# Minibinder variants against a DUF3848 domain-containing protein

Target, a DUF3848 domain-containing protein from Bacillota (possibly a single domain of it): MTNDELNTALYEKMFAEQETYRAWLLSQPSEEILNHTYEYTVREDILLSMEYNDLPDAQAKALLKSPTPLADIFKDWEHKETGYMEDIWQTVADRAKSEVQKQKKKEDKER

Starting minibinder, 89 residues: MKTLKELKMEVDKKFGYEAARKVHPYGPKLRELIAEDKRLLEEGKEKEAREFVKKELRELLEEARKEEGSNSIVAKFLEEVLEKVEEES

In silico complex, binder last:
Amino acid sequence: MTNDELNTALYEKMFAEQETYRAWLLSQPSEEILNHTYEYTVREDILLSMEYNDLPDAQAKALLKSPTPLADIFKDWEHKETGYMEDIWQTVADRAKSEVQKQKKKEDKER
Amino acid sequence: MKTLKELKMEVDKKFGYEAARKVHPYGPKLRELIAEDKRLLEEGKEKEAREFVKKELRELLEEARKEEGSNSIVAKFLEEVLEKVEEES
Repeated sequence: MTNDELNTALYEKMFAEQETYRAWLLSQPSEEILNHTYEYTVREDILLSMEYNDLPDAQAKALLKSPTPLADIFKDWEHKETGYMEDIWQTVADRAKSEVQKQKKKEDKER
Repeated sequence: MKTLKELKMEVDKKFGYEAARKVHPYGPKLRELIAEDKRLLEEGKEKEAREFVKKELRELLEEARKEEGSNSIVAKFLEEVLEKVEEES
């Protein structure tokens, strides 16, 4: 198989895996769907990355051997130290500082 | 000259990734178009690449308007990608 054929097969396998996951989620009570929104979203981002990028033959072949390459990659992402919560907190703090500046500006105009 | 990949990535950023994810049903076809655009550009066939991509995107946009509605996020996303490709022509 060519590199293009390998990466197309991998993408199609991962896309089908997500369609199965989506169908399963849609069969669940609404509150249970909410418990899986993070995983669903990250899986969509993994698929988007596969729209733009190709793997070398050996790597594509290795992922094709897994029955669930999309779930496997999500599990790796979930355990990765990304600084996500630190960035979330910084966003909260930045917004709060912006609101303080808006209040100071409003008070200066009212004098 | 920007590739289809580069132009679509700009639209991803413009709309935000939450909106871009809604284009999911068209992912396989869009990936196919990105690959063919790249192949034609690597062969020096710029005019062919642009005409191919414009033709295919117009077809996808028409499908999205029928399936999702003309005012849907999906239709607006595809419309923006097509506009960027037309601007590069």

The target site was mostly helical, with Y52 and D54 in a loop. It mixed acidic residues (D4, E12, E44, D45, E51, D54) with aromatic and nonpolar ones (Y11, F15, L47, L48, M50, Y52) and the polar N7 and T8. In the starting binder, helix 1 met target E51 and Y52, while helix 2 lay across the helical surface.

Every structure and binding outcome here was computed, and none was measured. Each round was built on and compared with the parent sequence, meaning the best design up to that point.

## Round 1: R31->H

Predicted affinity fell with R31->H in binder helix 2. The arginine had hydrogen-bonded to target T8 and the M50 backbone, rested against Y11 and E51, and formed a salt bridge with D54. The variant could not be placed reliably, perhaps because histidine is too short and too rarely charged to maintain that network. The starting design stayed.

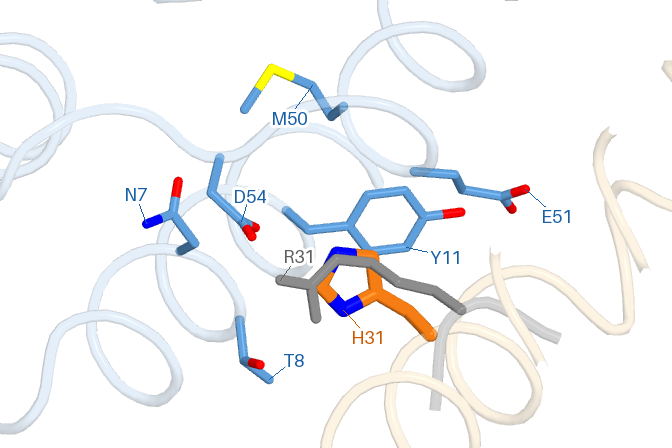
R31->H is shown with the old side chain in gray, the new one in orange, and target residues including T8, Y11, M50 and D54 in blue. In every panel, a dashed line is a polar contact in that particular model; a bond that most other predictions lack is treated as absent in the text.

## Round 2: H24->L

The helix 2 replacement H24->L was predicted to boost binding. Histidine had touched target F15 and hydrogen-bonded to E19 and E44. Leucine gave up those bonds but packed against F15, E44, L47 and L48, suggesting that this patch rewarded nonpolar coverage more than polar pairing. The variant became the parent sequence.

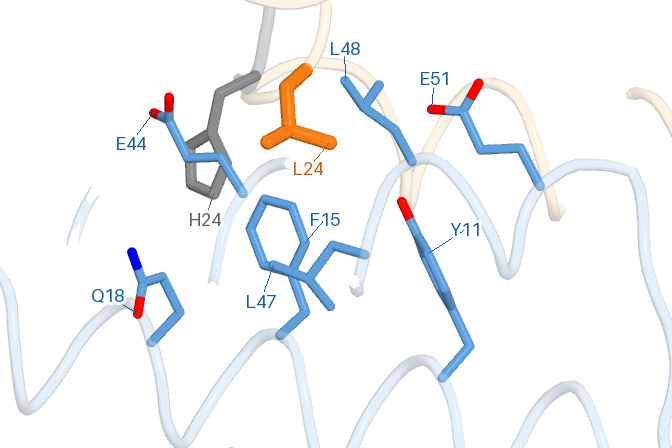
H24->L is shown among target residues including F15, E44, L47 and L48.

## Round 3: K5->E, L24->F, R31->K

The modelled interaction got weaker when K5->E in helix 1 was combined with L24->F and R31->K. Binder E5 and F24 retained their predecessors' partners, and K31 still paired with target D54, though it traded the T8 hydrogen bond for bonds to the target backbone. Binder Y17 and A20 lost contact with target L48, possibly displaced by the bulkier phenylalanine. No single cause was isolated, and all three were dropped.

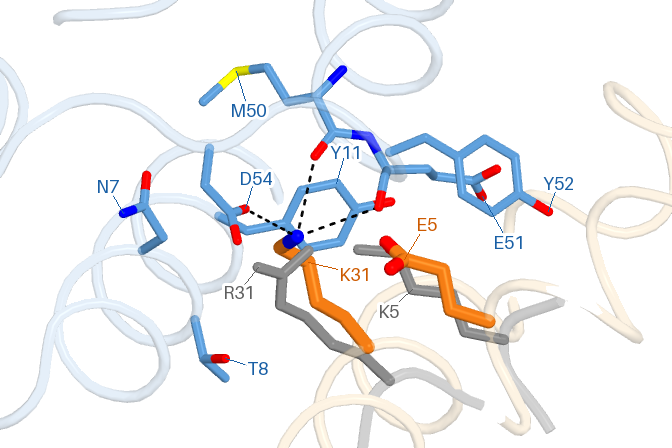
R31->K and K5->E appear with target residues including T8, Y11, Y52 and D54.

## Round 4: Y17->M

Y17->M, in helix 2, brought a predicted loss. Tyrosine had lain against target D45 and L48 and hydrogen-bonded to D45, whereas methionine only grazed them. The ring and its hydroxyl probably suited this half-polar, half-greasy spot better than a flexible chain, and Y17 was retained.

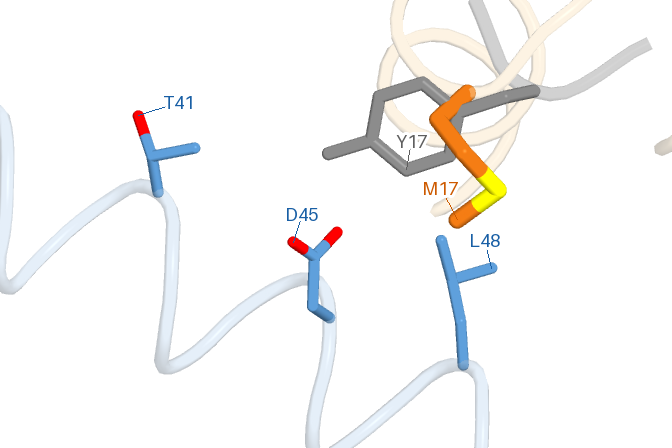
Y17->M is drawn beside target T41, D45 and L48.

## Round 5: K5->M, P25->E, K38->H

Together, K5->M, P25->E and K38->H were predicted to be strongly deleterious and were discarded. Binder K5 had leaned on target Y52, while in helix 2, P25 had brushed target F15 and K38 had formed a salt bridge with target D4. No dependable pose emerged. Removing two positive charges and adding a negative one may have suited the acidic site poorly.

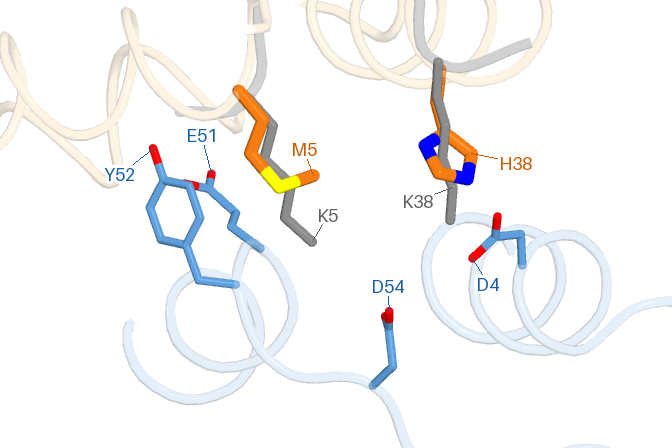
K5->M and K38->H are laid onto the earlier design's pose, with target D4, E51, Y52 and D54.

## Round 6: L24->V, L41->I, S89->D

With L24->V, L41->I and S89->D, predicted affinity fell sharply, and the parent sequence stood. Binder L41 in helix 2 and the terminal S89 had made no consistent target contact. The shorter valine may have failed to reach target F15, L47 and L48, but the pose was uncertain and that replacement was not tested alone.

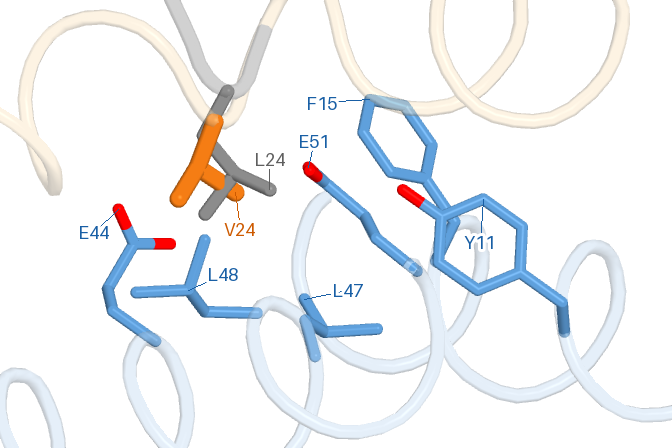
L24->V is shown with target residues including F15, E44, L47 and L48.

## Round 7: P28->V

P28->V in helix 2 was predicted to be neutral. Valine covered target Y11 and F15 as proline had and also reached E12, while binder L24 lost its contact with target F15. These shifts may have cancelled out, and proline was kept.

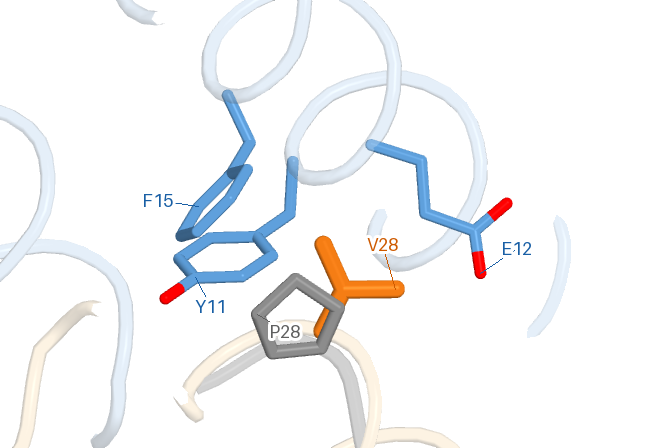
P28->V appears next to target Y11, E12 and F15.

## Round 8: K8->Y, R31->L, K38->R

A large predicted loss followed K8->Y, R31->L and K38->R, so none was adopted. The original residues had formed salt bridges with target E51, D54 and D4, respectively, with K8 reaching from helix 1. The variant's placement was unreliable, but neither tyrosine nor leucine can supply a positive charge, which plausibly contributed.

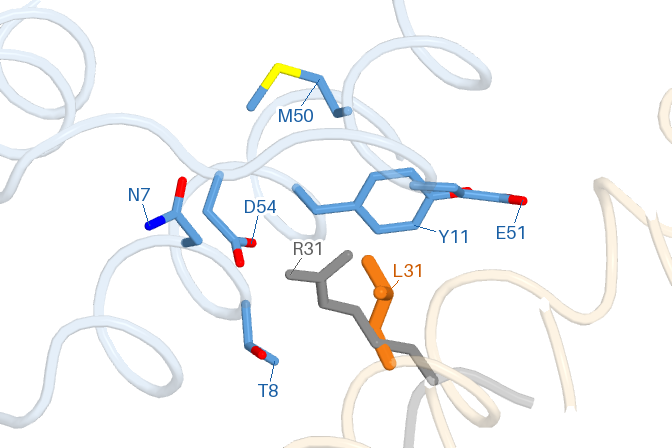
R31->L is drawn with target residues including T8, Y11, M50 and D54.

## Round 9: A20->T

On its own, A20->T in helix 2 was predicted to diminish binding greatly. Alanine had sat against target L48, and the threonine variant had no trustworthy pose. A branched, polar side chain probably did not fit where the two proteins approached so closely. Alanine remained.

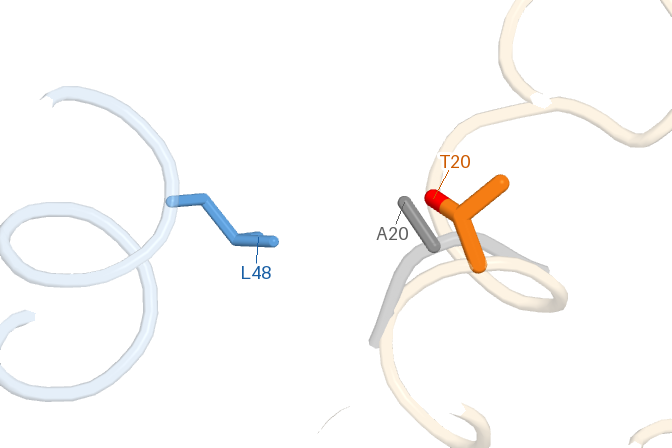
A20->T is shown beside target L48.

## Round 10: R31->G

The modelled interaction became much weaker with R31->G, which was rejected. Arginine had linked target T8, Y11 and D54, and without it no clear binding arrangement was found. Glycine has no side chain to make those contacts and may also have loosened helix 2.

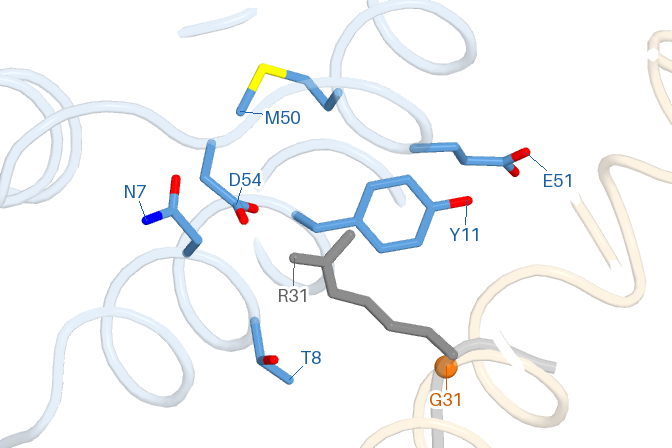
R31->G appears among target residues including T8, Y11 and D54.

## Round 11: L24->R

Predicted affinity dropped steeply with L24->R. Leucine had covered target F15, E44, L47 and L48, whereas the arginine variant could not be positioned with confidence. Although target E44 offered an opposite charge, burying arginine among the nonpolar neighbors was probably too costly. Leucine stayed.

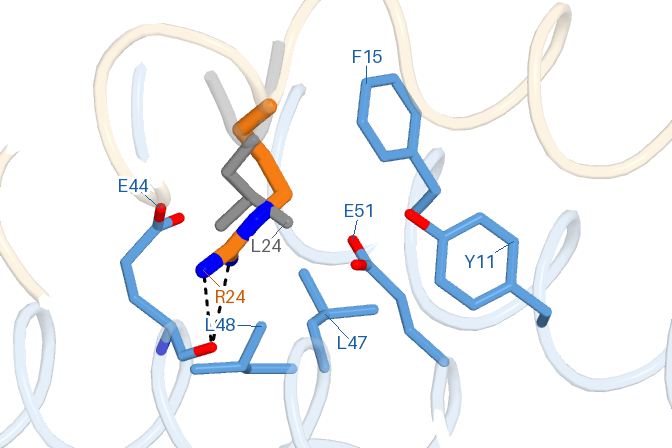
L24->R is drawn with target residues including F15, E44, L47 and L48.

## Round 12: Y17->H, R21->K, R31->T

The helix 2 replacements Y17->H, R21->K and R31->T were predicted to be highly deleterious as a set. Binder H17 kept the hydrogen bond to target D45 but lost the packing on D45 and L48. Binder T31 touched only target Y11, giving up T8 and D54. Binder K21 paired with target D45 as well as E44, which apparently could not compensate. The parent sequence was unchanged.

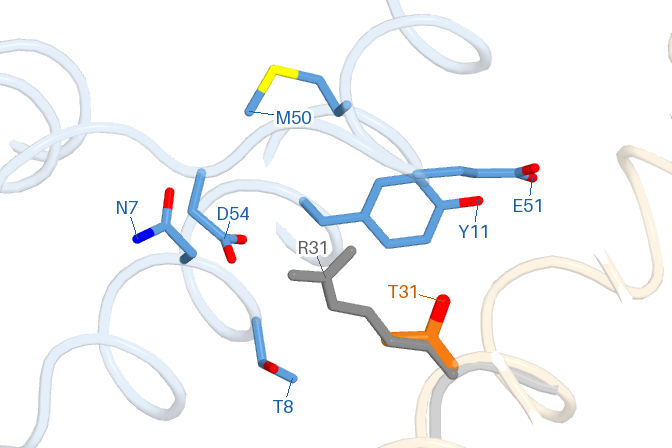
R31->T is shown with target residues including T8, Y11 and D54.

## Round 13: M9->F, A35->V, K84->R

Predicted affinity rose with M9->F, A35->V and K84->R, and all three entered the parent sequence. In helix 1, F9 preserved the packing and backbone hydrogen bond with target Y52, now offering it an aromatic partner. In helix 2, V35 made a new contact with target D4, while R84 in helix 4 had no steady partner on the target. Binder K5 also gained a salt bridge to target D54. Fuller packing was a plausible cause, though no replacement could be credited individually.

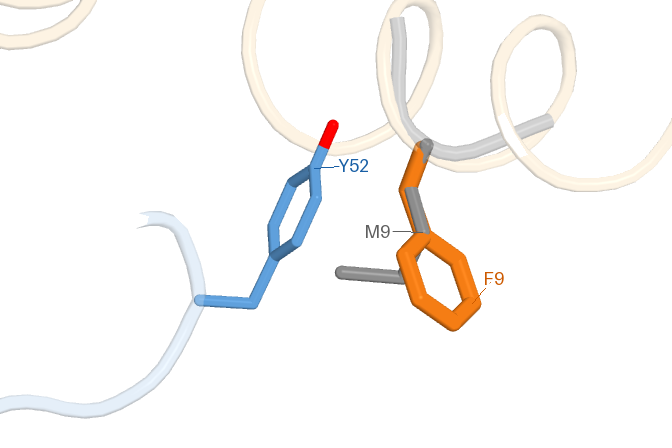
M9->F appears beside target Y52.

## Round 14: E32->R, R84->K

Pairing E32->R with the reversion R84->K gave a predicted gain. Binder E32, in helix 2, had held a negative charge near target E12, and arginine turned that repulsion into a salt bridge. Position 84 made no lasting target contact in either form, so the charge reversal was the likelier cause, although it was not isolated. Both were carried forward.

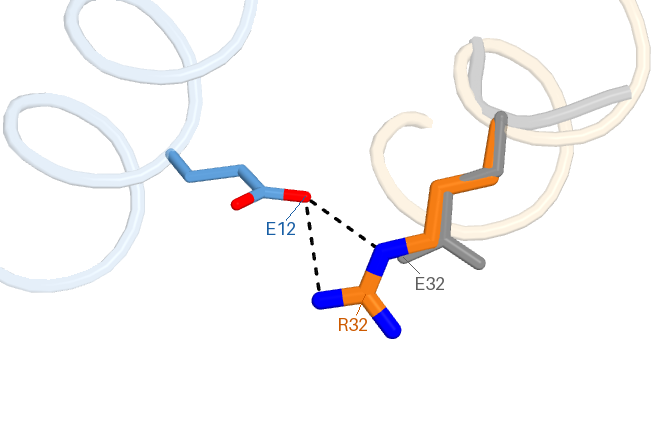
E32->R is drawn next to target E12.

## Round 15: L24->H

Restoring histidine through L24->H was predicted to diminish binding. It still met target F15, E44 and L47, but both it and binder Y17 lost contact with target L48. This agreed with round 2 in suggesting that leucine covered the patch better, and leucine was retained.

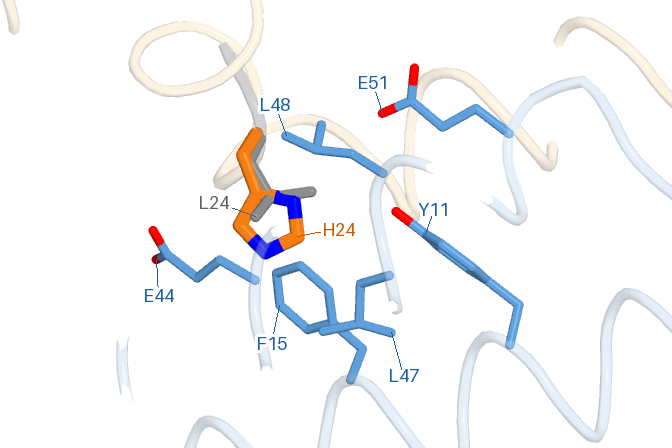
L24->H is shown among target residues including F15, E44, L47 and L48.

## Round 16: D12->V

D12->V in helix 1 produced a large predicted loss and was set aside. Aspartate had hydrogen-bonded to target Y52 despite lying near the like-charged target E51. Valine relieved that repulsion but could only rest against Y52. Hydrogen bonds from binder F9 to target Y52 and from binder Y17 to target D45 also vanished. The aspartate's bond seemed to outweigh its electrostatic cost.

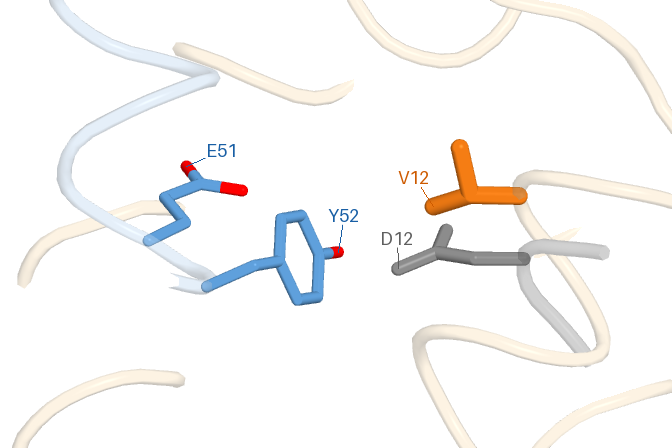
D12->V appears with target E51 and Y52.

## Round 17: P28->I

With P28->I, the modelled interaction got far weaker, and proline stayed. Isoleucine kept proline's contacts with target Y11 and F15 and added E12, just as the neutral valine had in an earlier parent sequence. The contacts therefore did not explain the result, though the extra bulk may have exceeded the available room.

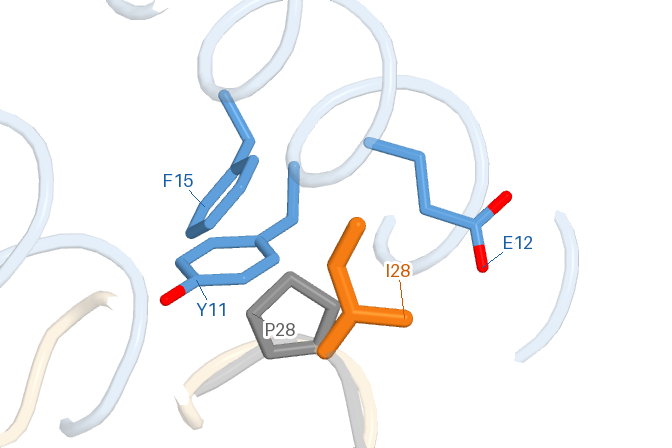
P28->I is drawn beside target Y11, E12 and F15.

## Round 18: D12->L, R32->N

D12->L with R32->N was predicted to diminish binding severely. Like valine, binder L12 touched target Y52 without hydrogen-bonding to it, and the backbone bond from binder F9 disappeared again. Binder N32 only skimmed target T8 and E12, losing the salt bridge. Either change could have contributed, and neither was kept.

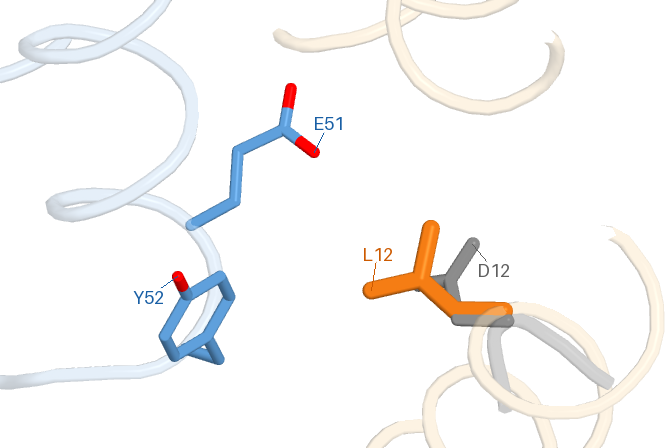
D12->L is shown next to target E51 and Y52.

## Round 19: K8->V, L24->H, P28->R

Predicted affinity fell heavily with K8->V, L24->H and P28->R, leaving the parent sequence in place. No reliable pose was obtained. Valine could not reproduce the lysine's salt bridge to target E51 or its side-chain hydrogen bond to Y52, and arginine may have crowded target Y11 and F15. L24->H alone had caused a smaller predicted loss, suggesting that at least one of the others added to it.

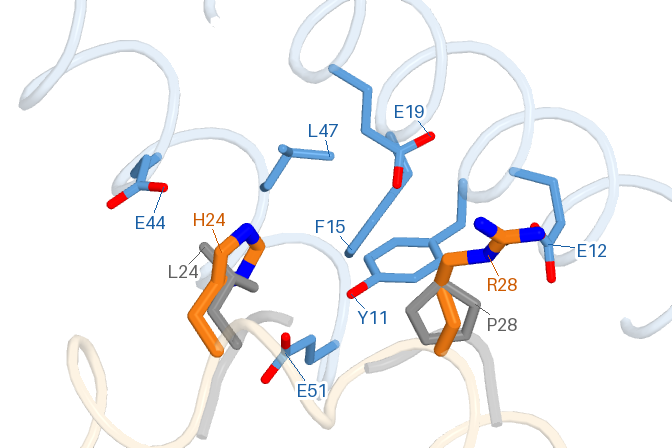
L24->H and P28->R appear with target residues including Y11, F15, E44 and L47.

## The best design

The design from round 14 ranked highest, with predicted binding far stronger than at the start and a confidently modelled interface. It carried H24->L, M9->F, A35->V and E32->R.

Final sequence: MKTLKELKFEVDKKFGYEAARKVLPYGPKLRRLIVEDKRLLEEGKEKEAREFVKKELRELLEEARKEEGSNSIVAKFLEEVLEKVEEES

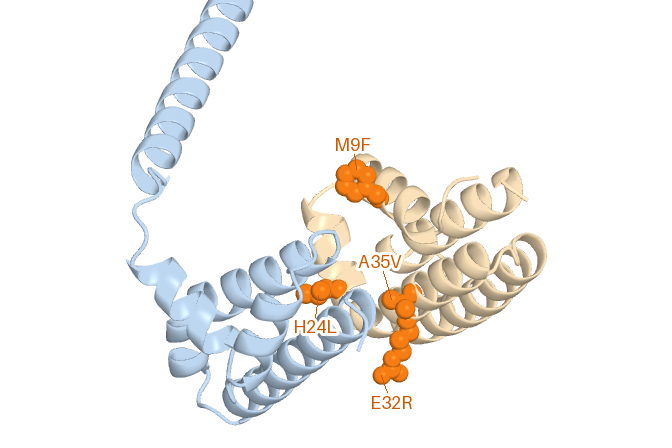
The whole final complex is shown with the target in pale blue, the binder in pale orange, and side chains that differ from the start as orange spheres.

## What the predictions favored

Along binder helix 2, the predictions favored closely fitted nonpolar residues: alanine at 20 against target L48, leucine at 24 over target F15, L47 and L48, and a compact proline or valine at 28 against target Y11 and F15. Tyrosine at 17 joined that packing to a hydrogen bond with target D45.

Around this center, they favored positive side chains facing the target's acids. Arginine at 31 engaged target T8, Y11, M50 and D54, and every variant lacking it ranked lower. Binder R21 paired with target E44 and D45, binder R32 with target E12, and binder K38 with target D4, although these three positions were changed only in combinations. On helix 1, binder K5, K8, F9 and D12 surrounded target Y52, with the lysines also reaching target D54 and E51.

The predictions disfavored threonine at 20, histidine or arginine at 24, isoleucine at 28, methionine at 17 and shorter side chains at 31. They also argued against removing every acid near an acidic target: binder E32 was replaced as part of a predicted gain, but binder D12 held a hydrogen bond to target Y52, and both variants that made it nonpolar were predicted to bind far more weakly.